The site on this alkylhydroperoxidase-like protein, an AhpD family member from Actinomycetes, poses a problem of mixed chemistry. Its helices and loops set arginines beside acidic, polar and hydrophobic side chains, so a binder must cover nonpolar surface while keeping charged groups paired or solvated. The binder here is a nanobody, with residues numbered sequentially along each chain rather than by an antibody scheme.

Target sequence: MPRIPLITADQSTAEQRDLLEQTRRQLGRVPNLYAALAAGPAALRGYLALRDALAAGALDARLREQLALLVAHENGCEYCLAAHTLRGRRMGMSDEELAGVRQACAAEAHPHAVLRVARQVIRSGGRLTDDQLAEARENGMTDGELAETVAHVALNILSNYYNHLARPDLDFPSAPAVPDADDRPADAPERSARHQRNGSLNWREGATVALADGYHLTDGTGEAVSRLSDVRVAFEGGFAHVAVPGVDAVQVVSAPAVQVVVLRA

Starting nanobody: QWQLVESGGGLVQAGGSLRLSCTASGFTFSAFAMGWYRQTAGNEREWVAFIESNGRPKYADSVKGRFTISRDNAKNTVYLQMNSLKPEDTAVYYCATLVLGDGDFYDYWGQGTPVTVSS

The two are predicted to dock like this:
Amino acid sequence: MPRIPLITADQSTAEQRDLLEQTRRQLGRVPNLYAALAAGPAALRGYLALRDALAAGALDARLREQLALLVAHENGCEYCLAAHTLRGRRMGMSDEELAGVRQACAAEAHPHAVLRVARQVIRSGGRLTDDQLAEARENGMTDGELAETVAHVALNILSNYYNHLARPDLDFPSAPAVPDADDRPADAPERSARHQRNGSLNWREGATVALADGYHLTDGTGEAVSRLSDVRVAFEGGFAHVAVPGVDAVQVVSAPAVQVVVLRA
Amino acid sequence: QWQLVESGGGLVQAGGSLRLSCTASGFTFSAFAMGWYRQTAGNEREWVAFIESNGRPKYADSVKGRFTISRDNAKNTVYLQMNSLKPEDTAVYYCATLVLGDGDFYDYWGQGTPVTVSS
């Protein structure tokens, strides 16, 4: 259950309805986070205005998604991490790129500089040293891009924090299974070189995994559950990989979604 | 209602060329980045190419130098020019876009257009 009721067409003011209808026209549906944020119409209106302005800005769509993923990582927003990881894959980002982004790293100099600035902004409250600013400029960041980077950090903090407070139900599959060893065969440079494969993860047997409220895994019968016993678990990069005996899919959840993991001694 | 319709697939001999098209409706096409993907039987969809709203492209290593992605915002259309085709390029090709907004992962996909490259 979300902690803040979703605003619906039947139980909305005219202002709330107008904002949610605007969202539906743009996106084809109303995301649960936006329906929850509509409880404060001024907050939703401001969020949408900033989002739309930045979408027309100097930073391209891949880089905007990388910024969103980085902020979600730094804030520990499981909902946002899952969403932006999936969207990044659909933009051609490899698992290695996605892991690098969460460490504020990119292969190209300009995106790398943007991510480094963004992480410094998040961690310091906007305080760059003169050397950090000079380095960003040397790597091609303009003053406009610096301003937009700060704005993107703020935009994503707003959505991340409200998601933590409101805990809306996920409007997409929770923590999808990580591709198996074919996606990460022992020699496949793309997958085995990036995020290690099922066969080379450090698996612990007979584990119990309990998730925080609002998160679930799929058990051996296909039912959504918040607790699994006698499963295999492996940890990598802030994720718990869970393998249910008799199910050939691996399920992956971020560390903030995990309440406890009990391992055999 | 968002809609993406791919066309231009077919049978071609190795070394040949095809041009795929994807026509969009129901959204502001010029504001979105667009992607091309391909899928063979029994495998996951593979990313092929991506084009930013401003026209800047990116390519998978397997197609770099052979394929060119472009867009015509006036026609709400994204193109994939495929040159020097190989039998390994045989797949169903899909276009997709990413939806604006945080917390929304729904991509809109077309129905696909099949491409067969004979040896």

All structures and outcomes are computed, and none is measured in an experiment.

At the start, the nanobody's CDR3 reaches across target L27, H84, R87, R90 and F172. CDR2 lies against target D60, A61 and R62, while framework residues Y37 and W47 meet target R90 and G92.

The first trial, G101F, ranks worse than the starting design. This CDR3 glycine only grazes target Y34, R51 and R87. With phenylalanine the complex cannot be modelled reliably, so there are no new contacts to interpret, although the ring may simply lack room.

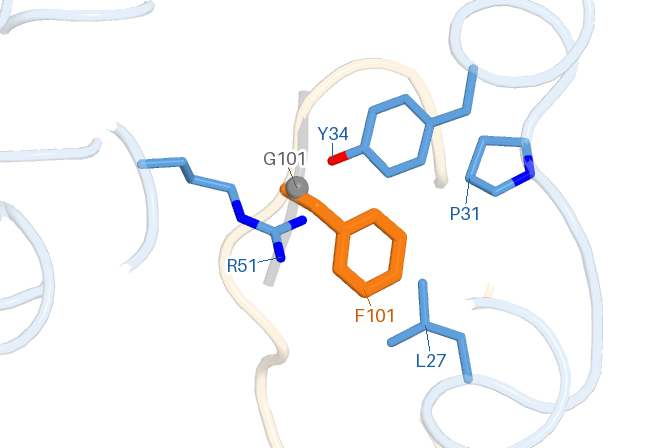
G101F is shown near target L27, P31, Y34 and R51, with the old side chain gray, the new one orange and target residues blue. In every panel, a dashed line is a polar contact in that particular model; a bond that most other predictions lack is treated as absent in the text.

G101Q also ranks worse, leaving the starting design in place. Glutamine is polar and more flexible, yet it too gives no dependable pose. That two such different side chains both lose suggests the loop needs glycine's small size or backbone freedom here.

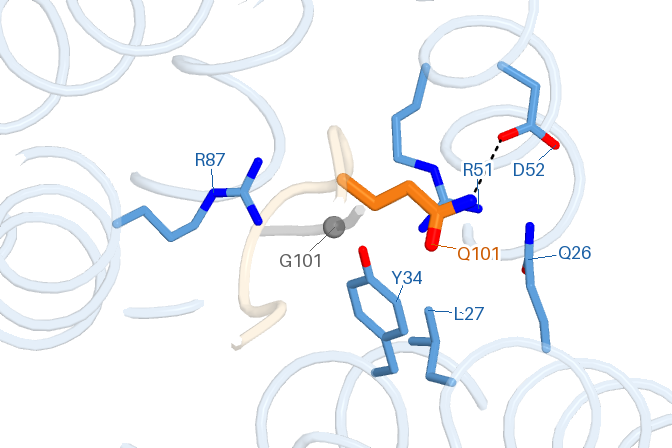
G101Q is shown among target L27, Y34, R51, D52 and R87.

A31I, in CDR1, ranks better and becomes the best design so far. Alanine has no consistent target contact, whereas the longer isoleucine rests against target Q26. The nanobody shifts, so that its T28 meets target Q26 and forms a backbone-to-backbone hydrogen bond with it, and its F32 settles against target L27. Binder W2 leaves those target residues, and binder F50 leaves target R62. The closer engagement of CDR1 appears to outweigh these losses.

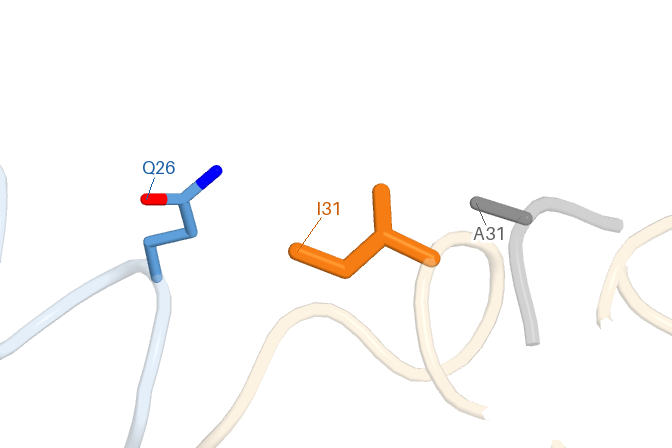
A31I is shown beside target Q26.

With D102L+Y106L the design ranks about the same, and neither change is kept. Binder D102 hydrogen bonds to target H84, S159 and N160, and through its backbone to target Y47. Leucine exchanges these bonds for packing against target Y34 and Y47. At binder position 106, leucine retains target R29 and adds L27, but gives up D171 and F172. New nonpolar contacts may offset the lost polar ones, though the two changes cannot be judged separately.

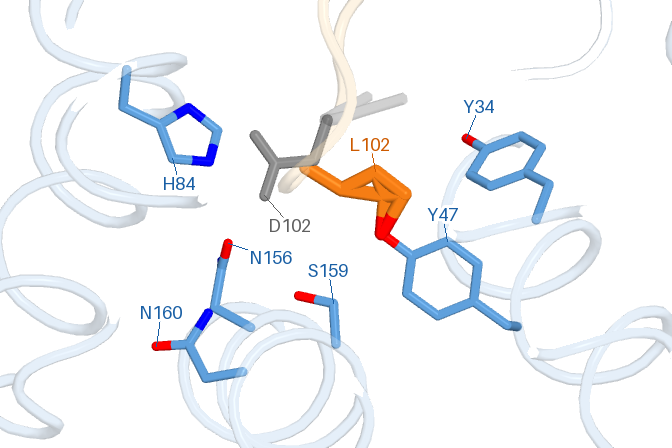
D102L is shown with target Y34, Y47, H84, S159 and N160.

F50W ranks worse, so phenylalanine stays. In CDR2, F50 lies against target M91, and tryptophan keeps that contact while also reaching target A61 and R62. However, the pose moves and binder Y108 loses target R29. The larger ring may gain local contact at the expense of the overall fit.

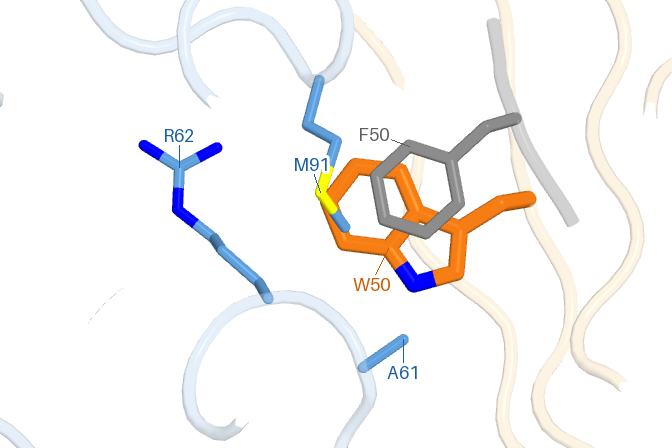
F50W is shown with target A61, R62 and M91.

The pair L98Q+D102K ranks far worse and is dropped. Binder L98 normally sits against target R90 and M91, where leucine suits the nonpolar stretches of both side chains, and binder D102 bonds to the polar cluster of target H84, S159 and N160. The variant has no trustworthy pose. A polar amide at 98, a reversed charge at 102 or both could be responsible.

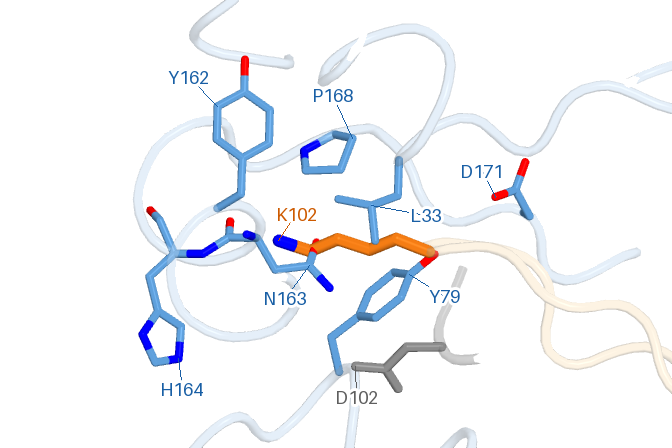
D102K is laid onto the earlier design's pose, near target L33, Y79, N163 and D171.

Y108D leaves the ranking essentially unchanged and is not carried forward. The tyrosine hydrogen bonds to the backbone of target L27 and leans on target L27 and R29, while aspartate merely brushes target R90. The nanobody shifts and its F50 regains target R62, which may compensate. The tyrosine's contacts seem dispensable in this setting.

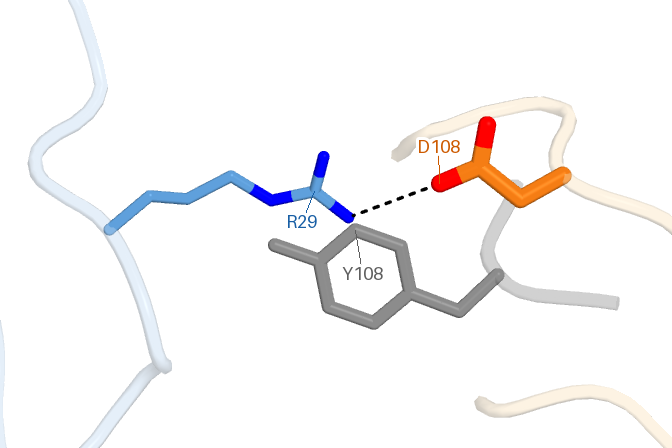
Y108D is shown near target R29, with the old binder laid onto the new pose.

L98E+G103M ranks far worse, so the best design so far still carries only A31I. Binder G103 makes glancing contact with target P31, L33, Y34, Y47 and D171, and the variant cannot be placed with confidence. Methionine may fit poorly there, or glutamate may be costly to bury against target M91. Both trials that make L98 polar fare badly, which points to a need for hydrophobicity, but neither isolates it.

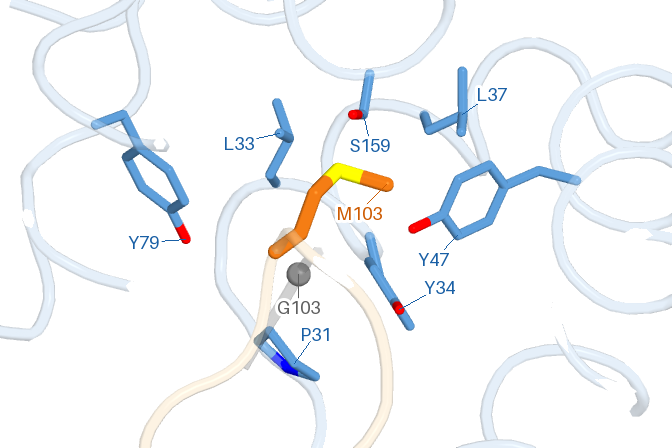
G103M is shown among target P31, L33, Y34, Y47 and Y79.

V99N+G103D ranks better, and both changes join A31I. Asparagine keeps the backbone hydrogen bond that valine makes to target R87. The new aspartate rests against target C80 and hydrogen bonds to target H84, S159 and N160, the cluster previously held by binder D102, which now faces target Y34. Elsewhere, binder L100 gains target R87 and M91, and binder E52 trades an unfavorable approach to target D60 for a salt bridge with target R64. Backbone hydrogen bonds from binder G101 and D102 are lost. The contacts suggest a favorable rearrangement around D103, but the gain belongs to the pair.

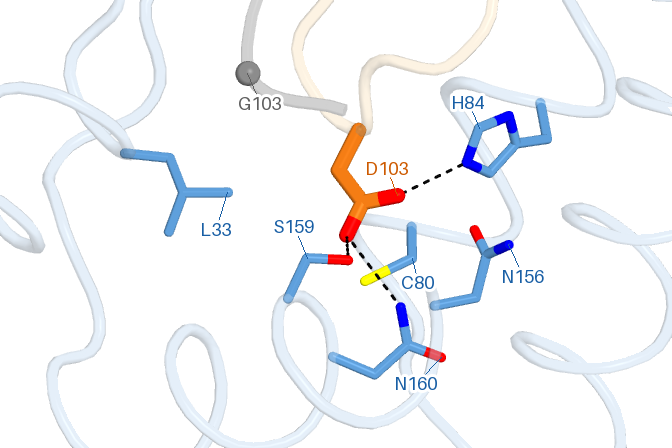
G103D is shown with target C80, H84, S159 and N160, with the old binder laid onto the new pose.

Against this new best design so far, D102I+Y108I ranks worse and is set aside. Isoleucine at 102 loses the aspartate's hydrogen bond to target Y34, but fits against target L27, Y34 and R51 and keeps the backbone bond to target R87. Isoleucine at 108 loses the tyrosine's bond to the target L27 backbone and finds no lasting partner. As the pose shifts, binder W2 replaces binder F27 against target L27. Either change could account for the decline.

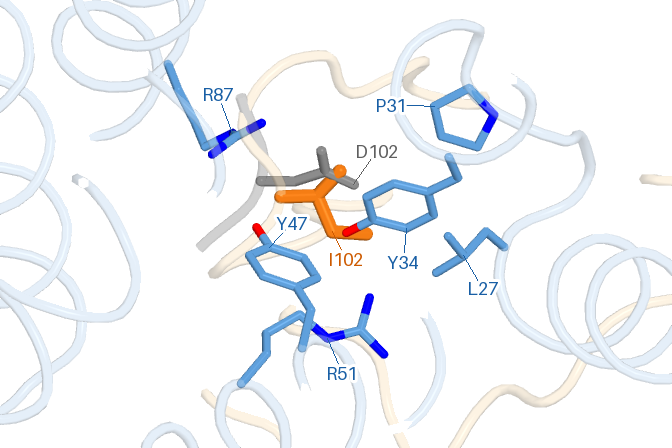
D102I is shown with target L27, Y34, R51 and R87.

F105V ranks about level, and phenylalanine is retained. Its ring contacts target A83, L86, R90 and F172, while valine keeps target A83 and L86 and adds R87. A smaller hydrophobic side chain apparently serves this patch about as well.

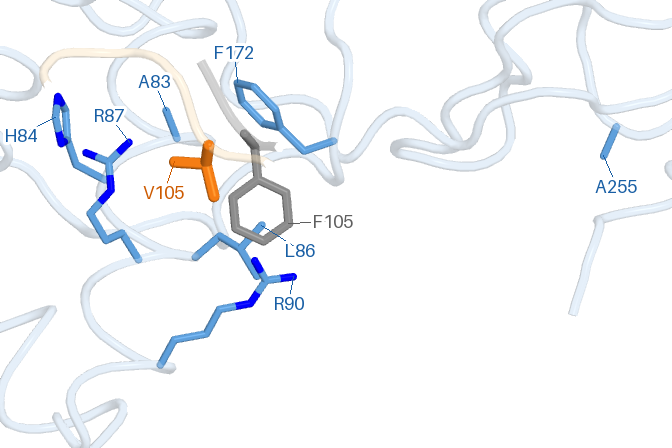
F105V is shown with target A83, L86, R87, R90 and F172.

In CDR1, F27W+T28Q ranks far worse and is not kept. Binder F27 lies against target L27, and binder T28 pairs its backbone with that of target Q26. Their larger replacements only skim the target, tryptophan at R25 and glutamine at R25 and Q26. The nanobody moves, its E52 leaves target R64 to sit near D60 again, and its L100 loses target R87 and M91. Added bulk at this edge seems to disturb distant parts of the interface.

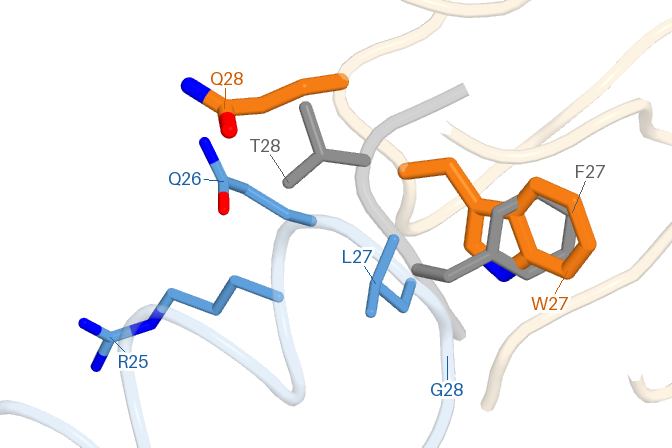
F27W+T28Q is shown with target R25, Q26, L27 and G28.

D107L+Y108F likewise ranks far worse, leaving the best design so far unchanged. No reliable pose emerges, but leucine cannot form the salt bridge from binder D107 to target R90, and phenylalanine lacks the hydroxyl with which binder Y108 can bond to the target L27 backbone. Since Y108D is tolerated in an earlier design, the salt bridge is the likelier cause, although D107L is not tested alone.

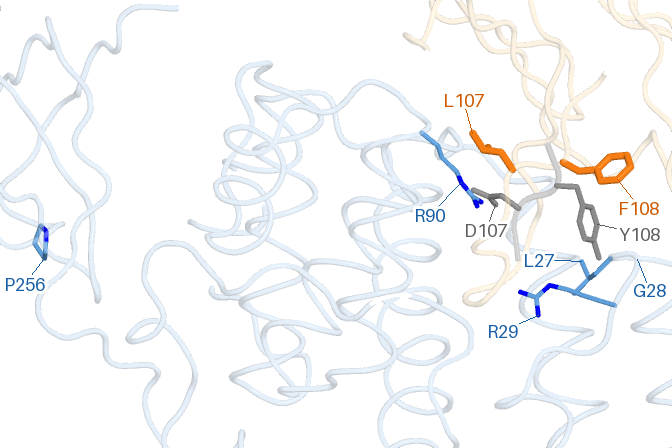
D107L+Y108F is shown with target L27, G28, R29 and R90.

With N99H+F105R the design ranks worse, and both changes are dropped. Histidine touches target L27 but lacks the asparagine's backbone bond to target R87. Arginine keeps the phenylalanine's contacts with target A83 and F172 and hydrogen bonds to target Y79, yet it brings a positive charge close to target R87. Binder L100 loses that arginine, and binder D103 loses target C80 and N160. Charge repulsion and a loosened CDR3 are both plausible causes.

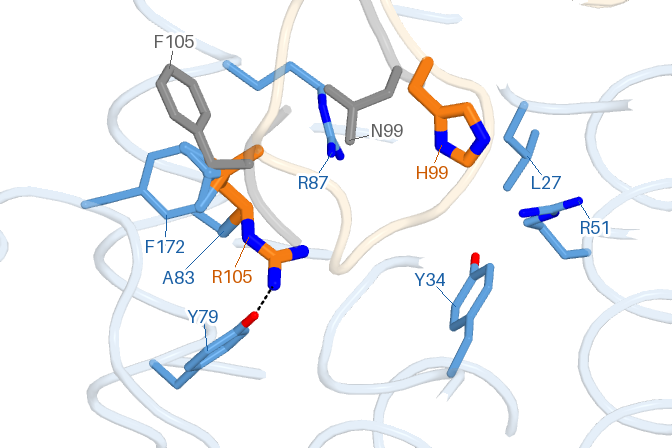
N99H+F105R is shown with target L27, Y79, A83, R87 and F172.

K58W+D102I ranks better and is carried forward. In CDR2, K58 places a positive charge beside target R62, whereas tryptophan lays a neutral ring against target D60 and R62. Isoleucine at 102 gives up the aspartate's hydrogen bonds and has only faint contact with target Y34 and H84. The pose shifts, with binder D104 losing bonds to target N32 and Y79, and binder Y106 leaving target P31. Relief of repulsion at 58 is the more natural explanation, but no variant isolates it.

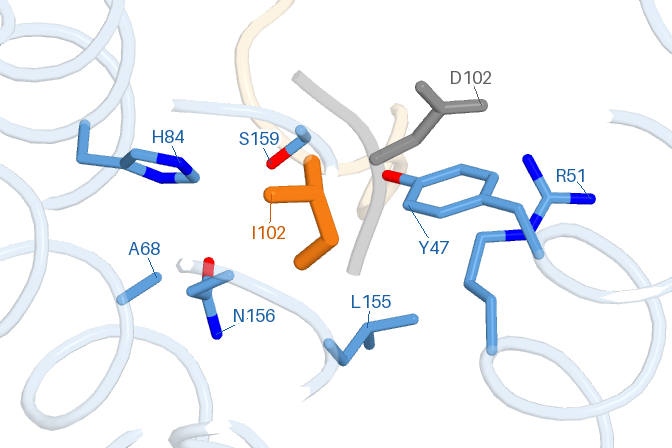
D102I is shown among target Y47, R51, H84, N156 and S159.

The best design overall is A31I+K58W+V99N+D102I+G103D. It ranks far better than the start, and its interface is predicted with confidence.

Final nanobody: QWQLVESGGGLVQAGGSLRLSCTASGFTFSIFAMGWYRQTAGNEREWVAFIESNGRPWYADSVKGRFTISRDNAKNTVYLQMNSLKPEDTAVYYCATLNLGIDDFYDYWGQGTPVTVSS

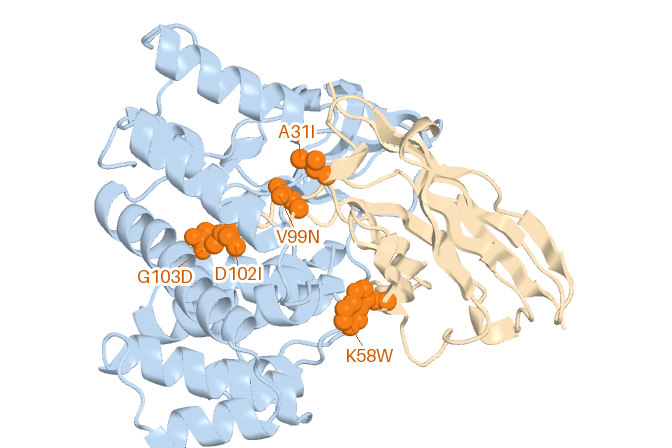
The final complex is shown with the target pale blue, the binder pale orange and the side chains that differ from the start as orange spheres.

The predictions favor a binder whose CDR3 places acidic side chains precisely: D103 at target H84, S159 and N160, and D107 against target R87 and R90. Around these, they favor hydrophobic residues at binder positions 50, 98 and 100 to cover target M91, and glycine at 101. In CDR1, F27, T28, I31 and F32 hold target Q26 and L27 through packing and backbone pairing. In CDR2, the favored arrangement has E52 paired with target R64 and a neutral aromatic at 58 beside target R62. Binder positions 102, 105, 106 and 108 allow some variation, depending on the accompanying changes.

The predictions disfavor large side chains at binder position 101 and a bigger ring at 50. On the less certain evidence of paired changes, they also argue against extra bulk at 27 and 28, a polar residue at 98, loss of the acid at 107, and positive charge next to the target's arginines.